# Reading a minibinder interface, side chain by side chain

Let's begin with the surface our binder covers. It is a stretch of strands and loops where methionine, isoleucine, valine and proline offer nonpolar contact, with charged side chains among them. It belongs to an unannotated protein from an Actinomycetes bacterium, and our sequence may be just one domain.

Here is the target: MGVDRSMSESEDIIDFRMVELIDVNVPLPSQYAVVQLSELESPFRIVSVPIGLAEGAAVALARENDIGVRPTTHELFSDVLERLNVDVIALRITALVEGTFQAELDLMSPKGREILACRPSDGFILCLRQSVPAPILVNAAILESENPNLEN

And here is the starting binder, 66 residues in three helices: RPPLREYAALYAQYFGSAGLSEEEMERLIEAIVDRIERFNGEPFSPEEKEELRSFLREKMRAKRQQ

Here is the predicted structure of the unmutated complex.
């Protein structure tokens, strides 16, 4: 018996909420795009994640499953992961620190599980571009702080 | 052996709200099982595969139904 990592995670457990990427907006002439994520379950809170302008365009193309004449870096990266049997299990948005969203890719391969820090933009694109799109999760604390009008 | 049910539960929760037809759901379940098998370190037995399919199917159908 005993406490292993799967059972006794009573300390420092982040409550993650599953979200759907529902929109990406590139408001010209702005220097950034905005990704909107919505909780899949009640209370259906929303968080807006600013990302780079070019990355916003890449997210938009990924949502349409649009493949250009020449693969972009993200398309190539996704293809490399697939060919090397590396699966994106999930993207987790773990923290919002001084206006910057922190994210991690949760990866699985035959050699084991890896968790890598990443930009949210890269994570969004890789999740969307994978043949079975990977789930996106957000720390509930972020959802609470970004949705104060829903306080109960 | 990794806790494969937890891994599968993420996918079932994520896709269970997508309003998939039965045919679409079955195709997705097969794709998910194939991906999980690639990372298991050894092939699933037919019984293990069917257990995983049934788990995914049950979870995804439960999400569609109120």
């Amino acid at each position: 018996m005993g406490v292993d990592r799967s059972m006794s995670e009573s300390e420092d457990i982040i409550d993650f909420r599953m979200v759907e990427l529902i929109d990406v907006n590139v408001p010209l002439p702005s220097q950034y795009a905005v990704v909107q994520l919505s909780e899949l379950e009640s209370p259906f809170r929303i968080v807006s994640v600013p990302i780079g302008l070019a990355e916003g365009a890449a997210v938009a193309l990924a949502r349409e499953n649009d493949i250009g004449v020449r693969p972009t870096t993200h398309e190539l990266f996704s293809d490399v992961l697939e060919r090397l049997n590396v699966d994106v299990i999930a993207l987790r948005i773990t923290a919002l620190v001084e206006g910057t969203f922190q994210a991690e890719l949760d990866l699985m391969s035959p050699k084991g599980r890896e968790i890598l820090a990443c930009r949210p933009s890269d994570g969004f694109i890789l999740c969307l571009r994978q043949s079975v799109p990977a789930p996106i999760l957000v720390n509930a604390a972020i959802l609470e702080s970004e949705n104060p009008n829903l306080e109960n | 052996r990794p806790p494969l049910r937890e891994y599968a539960a993420l996918y079932a929760q994520y896709f269970g709200s997508a309003g998939l037809s039965e045919e679409e759901m079955e195709r997705l379940i097969e794709a998910i099982v194939d991906r999980i098998e690639r990372f298991n370190g050894e092939p699933f037995s037919p019984e293990e595969k069917e257990e995983l399919r049934s788990f995914l199917r049950e979870k995804m159908r439960a999400k569609r139904q109120q």

Every structure and binding effect you will see is computed, and would take experiments to confirm. Each mutant is built on the best design so far, the baseline, and compared with it. Substitutions are always in the binder.

## Y7L

Due to Y7L, the predicted interaction is undermined. Tyr7, in the binder's first helix, rests against the target's Ile89. Leucine is hydrophobic too, but gives no reliable pose, so perhaps this spot needs the ring's reach or its hydroxyl. We keep the starting design.

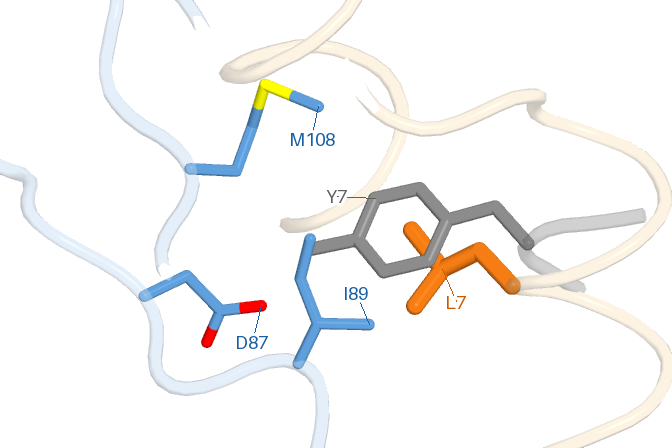
Y7L laid onto the baseline pose near Asp87, Ile89 and Met108, with the old side chain gray, the new one orange and target residues blue. Only one of the repeated predictions is pictured each time, with dashes for its possible hydrogen bonds; the description keeps to bonds found in a majority of the models.

## F15V

The complex with the F15V mutant is predicted to bind less tightly than the baseline. Phe15, also in the first helix, lies against the target's Val132. With valine, the binder has no convincing placement. A short, branched side chain probably cannot span that gap, and we leave it behind.

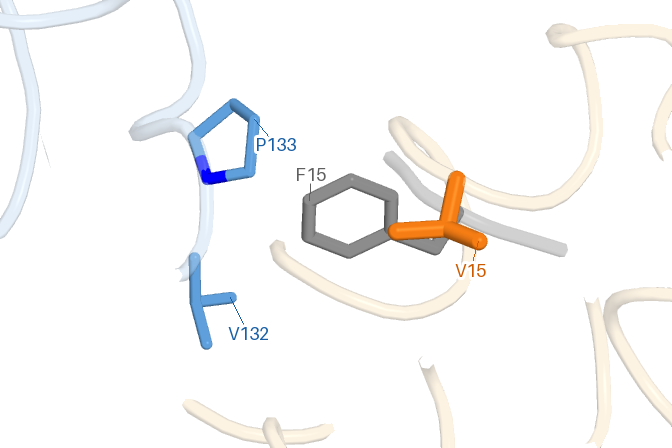
F15V beside the target's Val132 and Pro133.

## Q13S/F15L/F39A

A note on Q13S/F15L/F39A: it weakens predicted affinity. In the baseline, Gln13 touches the target's Met18, Phe15 meets Val132, and Phe39, in the second helix, covers Asp87, Met108 and Ser109. Every replacement is smaller, and the pose becomes uncertain. Lost packing is plausible, though we cannot assign it to one position. The baseline stays.

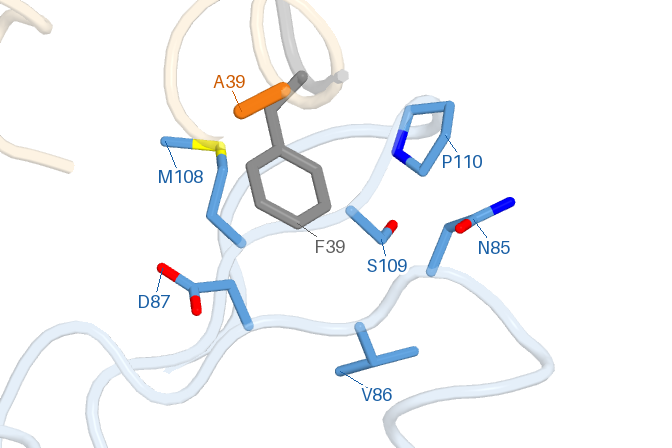
F39A laid onto the baseline pose near the target's Asp87, Met108 and Ser109.

## L10M/L28A/F39Y

With L10M/L28A/F39Y, the modelled interaction is undermined. Leu10 normally sits against the target's Met18 and Leu137, while Leu28, in the second helix, only grazes Val132. The mutant makes the former more flexible, trims the latter and adds a hydroxyl to Phe39. No dependable pose emerges to tell us which matters, and we keep none.

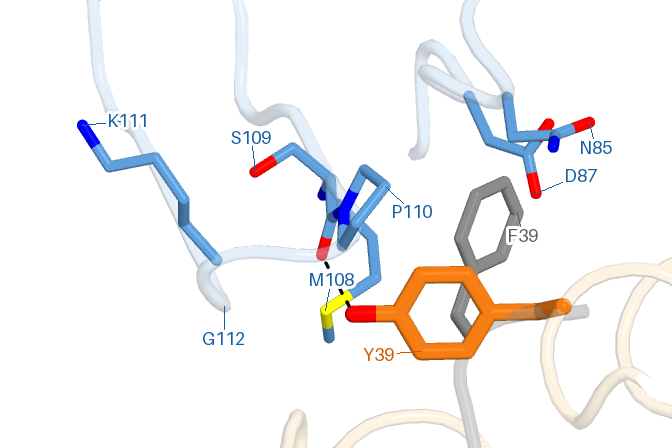
F39Y near the target's Asp87, Met108, Ser109 and Pro110.

## Y14K/F15R/F39V

The Y14K/F15R/F39V complex is expected to bind less tightly than the baseline. Tyr14 lies across the target's Met18, Leu40, Ala134 and Pro135. Replacing it and Phe15 with positive charges probably suits that nonpolar surface poorly, and valine shortens position 39 as well. The binder finds no settled position, so we set these aside.

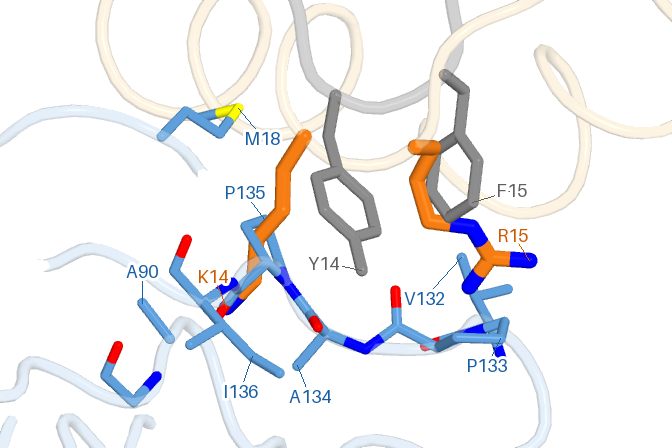
Y14K and F15R laid onto the baseline pose near the target's Met18, Val132, Pro133 and Pro135.

## Y14L

Consider Y14L: it lowers predicted affinity. This time position 14 stays hydrophobic, yet the packing against the target's Met18, Leu40, Ala134 and Pro135 gives way to an uncertain pose. I would infer that a broad ring covers this patch better than leucine can. Tyrosine stays.

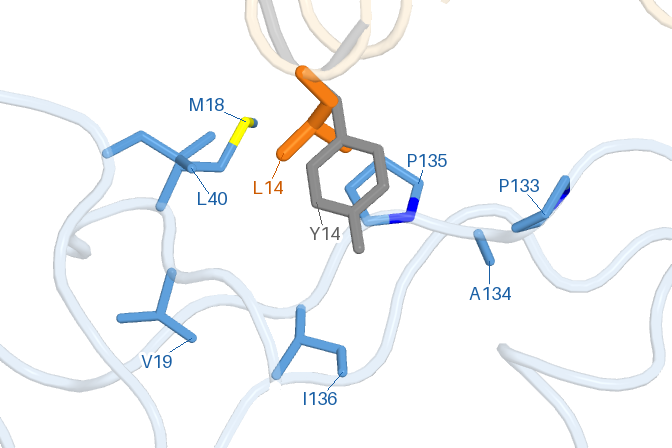
Y14L laid onto the baseline pose near the target's Met18, Leu40, Ala134 and Pro135.

## F15L/I32V/R35S

Due to F15L/I32V/R35S, the computed interaction is weakened. Arg35, in the second helix, forms a salt bridge with the target's Asp87 and hydrogen bonds to Gln130 and the backbone of Val88 and Val132. Serine has neither the charge nor the length for that. But Phe15 and Ile32, which just brushes Val132, also shrink, so we cannot blame the unreliable pose on serine alone. The baseline holds.

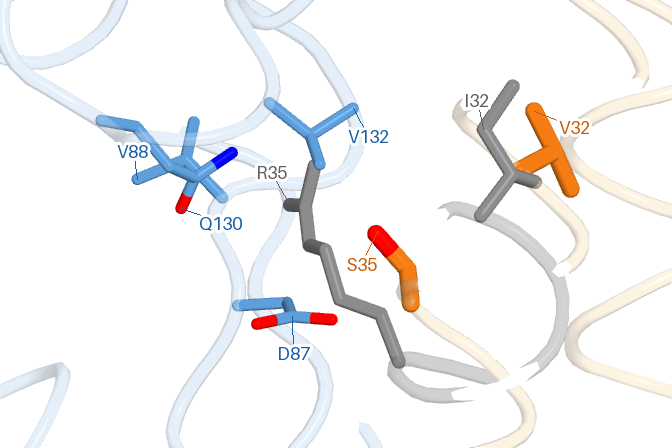
R35S and I32V near the target's Asp87, Val88, Gln130 and Val132.

## P3E

The P3E complex is predicted to bind far more tightly than the baseline. Pro3, at the start of the first helix, has no lasting contact, whereas Glu3 leans on the target's Arg113. Nearby, the binder's Glu6 gains a salt bridge to Arg92, despite approaching the like-charged Asp106, and Tyr7 settles against Asp87.

Some contacts go: binder Tyr11 leaves Pro135, Arg35 loses its bond to Gln130, and Arg38 lets go of Glu82. Still, an acidic side chain plausibly suits this arginine-bearing edge, and removing proline may let the helix seat differently. This is our new baseline.

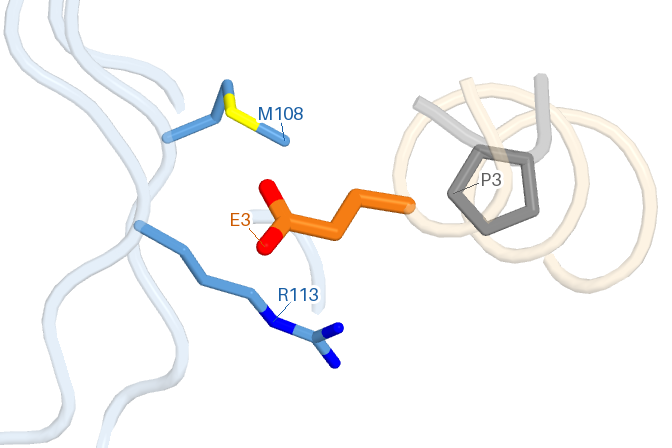
P3E near the target's Met108 and Arg113, with the earlier binder laid onto the mutant's pose.

## E3S/E6M/Y7R

Now E3S/E6M/Y7R: it sharply weakens predicted affinity. In the baseline, Glu3 touches the target's Arg113, Glu6 pairs with Arg92 and Arg113, and Tyr7 hydrogen bonds to Asp87 while resting on Ile89. The mutant has no credible pose. Removing both acids and adding a positive charge probably mismatches this edge, although the effects are entangled. We discard it.

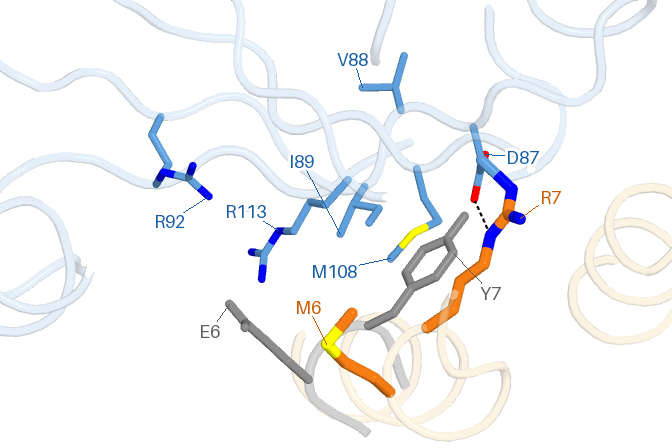
Y7R and E6M near the target's Asp87, Ile89, Arg92 and Arg113.

## Y14F

With Y14F, the predicted interaction is undermined. Phenylalanine keeps tyrosine's contacts with the target's Met18 and Pro135 and adds Leu40, while the binder's Glu3 slips off Arg113. Only a hydroxyl has gone, and these contacts do not clearly explain the decline. We retain Tyr14.

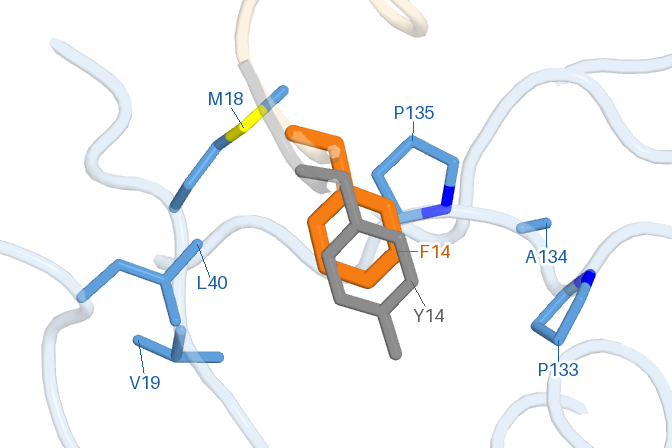
Y14F among the target's Met18, Leu40 and Pro135.

## Y14F/R38E/F39Y

The Y14F/R38E/F39Y complex is expected to bind much less tightly than the baseline. Arg38, in the second helix, currently hydrogen bonds to the target's Asn85 and pairs with Asp87. Glutamate there could be repelled by Asp87 and Glu82. The rings at 14 and 39 change too, and without a trustworthy pose, repulsion remains a guess. Nothing carries forward.

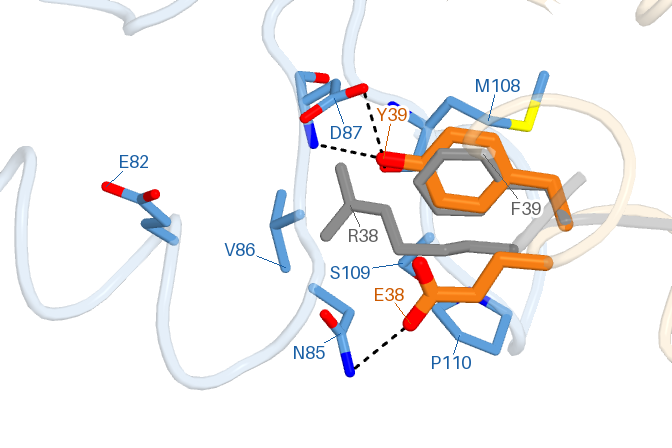
F39Y and R38E near the target's Glu82, Asn85, Asp87 and Met108.

## F15W

Take F15W: it greatly improves predicted affinity. Phe15 contacts the target's Val132 and Pro133. Tryptophan keeps the packing against Pro133 and adds a hydrogen bond to its backbone, something phenylalanine's ring cannot offer. The binder's Tyr11 also gains contact with Ile89 and hydrogen bonds to Gln130 and the Val88 backbone.

Recall that valine fared worse here. Together, these results suggest that this loop favors a large ring, especially one carrying a hydrogen bond donor. Trp15 joins Glu3 in the baseline.

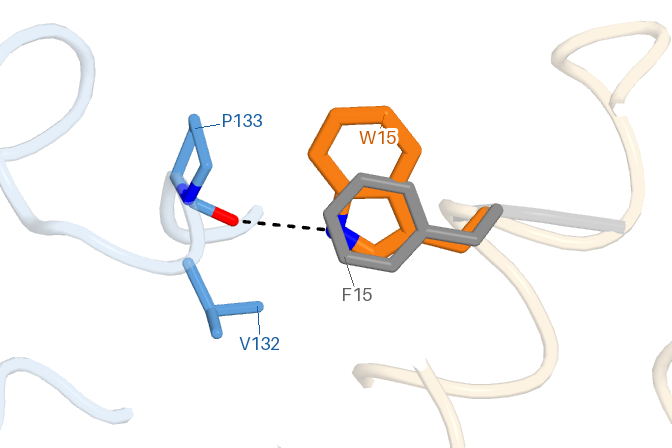
F15W beside the target's Val132 and Pro133.

## E6R

Due to E6R, the modelled interaction is severely undermined. Glu6 bridges to the target's Arg92 and Arg113; arginine loses that pairing and puts its own positive charge near Arg113. Contacts appear elsewhere, including binder Leu10 with Pro135 and Tyr14 with the Val19 backbone, but do not compensate. The target's arginines seem to matter more here than its nearby Asp106. We keep Glu6.

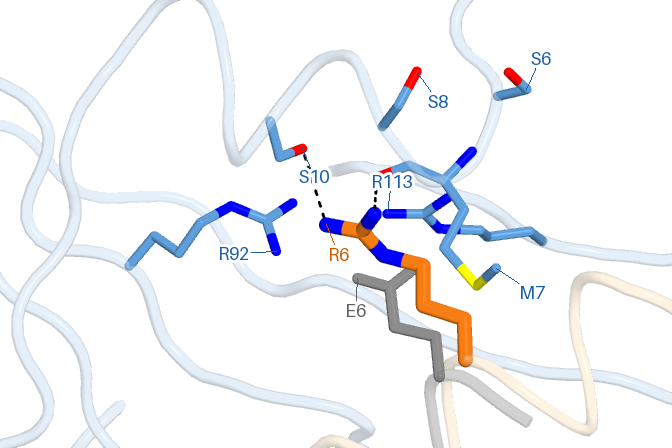
E6R near the target's Arg92 and Arg113.

## Y11V

The Y11V complex is predicted to bind far less tightly than the baseline. Tyr11 nestles among the target's Ile89, Val132, Ala134 and Pro135, and hydrogen bonds to Gln130 and the Val88 backbone. Valine lacks both ring and hydroxyl, and no clear pose survives. The site probably wants bulk with a polar tip, so Tyr11 stays.

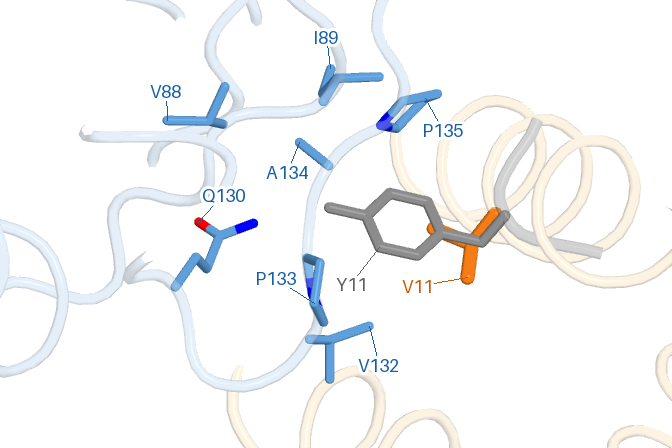
Y11V among the target's Val88, Ile89, Gln130, Val132 and Pro135.

## Y14F/L28M/F39I

A note on Y14F/L28M/F39I: it improves predicted affinity. Phe14 keeps tyrosine's contacts with the target's Met18, Leu40 and Pro135. Met28 only skims Val132, where leucine packed. Ile39 holds Asp87, Met108 and Ser109 but gives up Asn85 and Pro110, and the binder's Arg38 regains its salt bridge to Glu82.

A more compact residue at 39 may give its neighbor room, but no substitution is isolated here. Remember that Y14F alone was unfavorable on an earlier baseline, so context seems to matter. We carry all three forward.

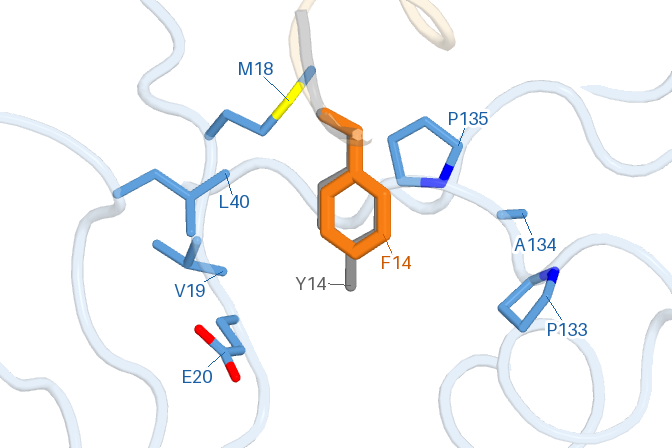
Y14F near the target's Met18, Leu40 and Pro135.

## E3D

With E3D, the predicted interaction is essentially undisturbed. Glu3 touches the target's Met108 and Arg113, while the shorter aspartate reaches only Met108. Elsewhere, binder Arg35 picks up a hydrogen bond to Gln130. Either acid appears to serve, so direct packing against Arg113 may be dispensable. We stay with glutamate.

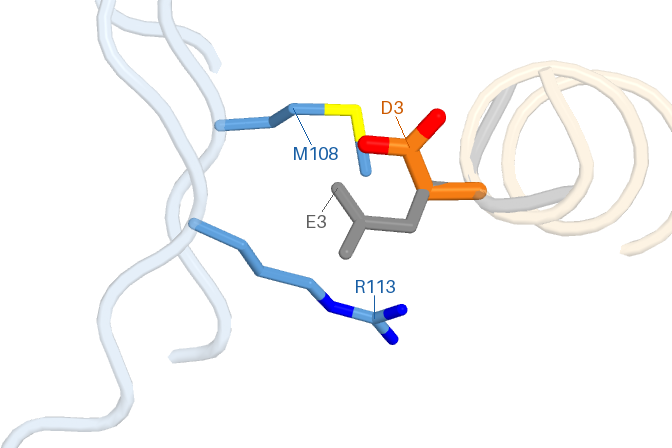
E3D beside the target's Met108 and Arg113.

## R38K

The R38K complex is expected to bind about as tightly as the baseline. Lysine still touches the target's Asn85 but lacks arginine's salt bridge to Glu82, and binder Arg35 loses contacts with Gln130, Ser131 and Val132. These losses cost little, perhaps because position 38 remains positive beside an acidic surface. Arg38 stays.

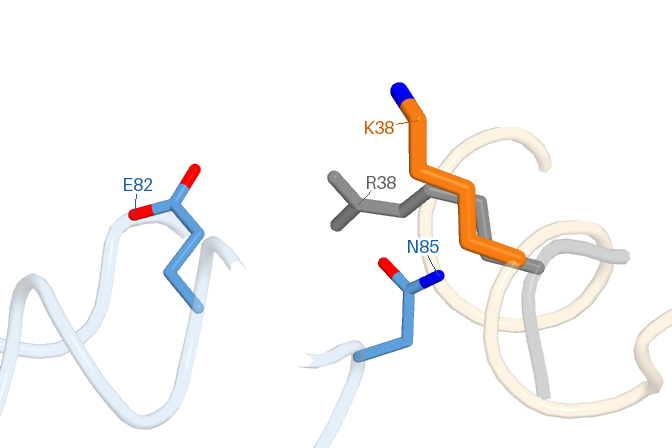
R38K near the target's Glu82 and Asn85.

## Y7K/Y11I/I39L

Consider Y7K/Y11I/I39L: it greatly weakens predicted affinity. The baseline's tyrosines grip the target around Asp87, Val88 and Ile89, with Ile39 against Met108 and Ser109. None of the replacements holds a consistent contact, and the binder adopts a different pose. Losing the tyrosines is a likely cause, given the earlier single substitutions, though Leu39 may contribute. We keep the baseline.

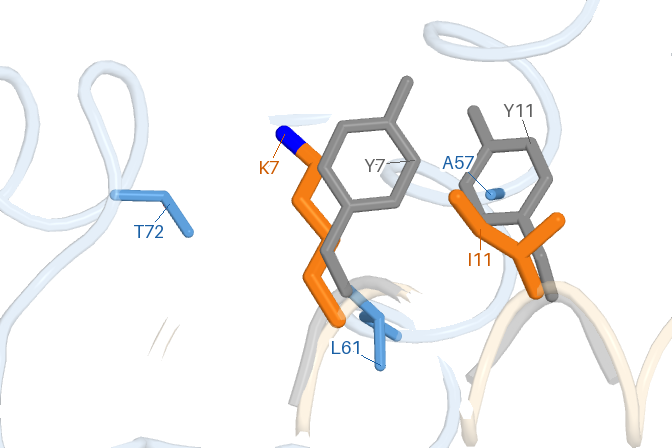
Y11I and Y7K with the target's Ala57, Leu61 and Thr72, the baseline binder laid onto the mutant's pose.

## What this target wants

Our best design carries P3E/Y14F/F15W/L28M/F39I. Its modelled interface is confident, and it is predicted to bind far better than the starting design.

Here is its sequence: RPELREYAALYAQFWGSAGLSEEEMERMIEAIVDRIERINGEPFSPEEKEELRSFLREKMRAKRQQ

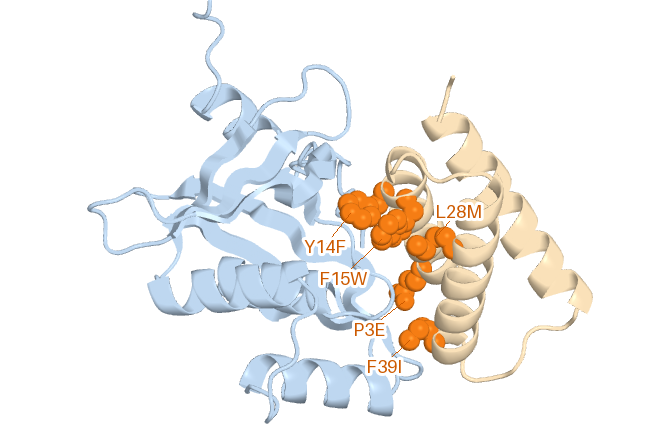
The final complex, with the target pale blue, the binder pale orange and side chains that differ from the start as orange spheres.

So what do the predictions favor? Above all, an aromatic face on the binder's first helix. That means tyrosine at 7 against the target's Asp87 and Ile89, tyrosine at 11 reaching Gln130 and the Val88 backbone, a ring at 14 over Met18, Leu40 and Pro135, and tryptophan at 15 bonding to the Pro133 backbone.

They also favor matching charges at either side: acids at binder positions 3 and 6 near the target's Arg92 and Arg113, and basic residues at 35 and 38 facing Glu82 and Asp87. Position 38 accepts arginine or lysine, while the case for Arg35 rests mainly on its contacts. A hydrophobic residue at 39 covers the target's Met108, with isoleucine supported only in combination.

What they discourage is trading the first helix's rings for smaller aliphatic side chains, putting a positive charge at position 6, and assuming that a substitution tested alone will behave the same way in company.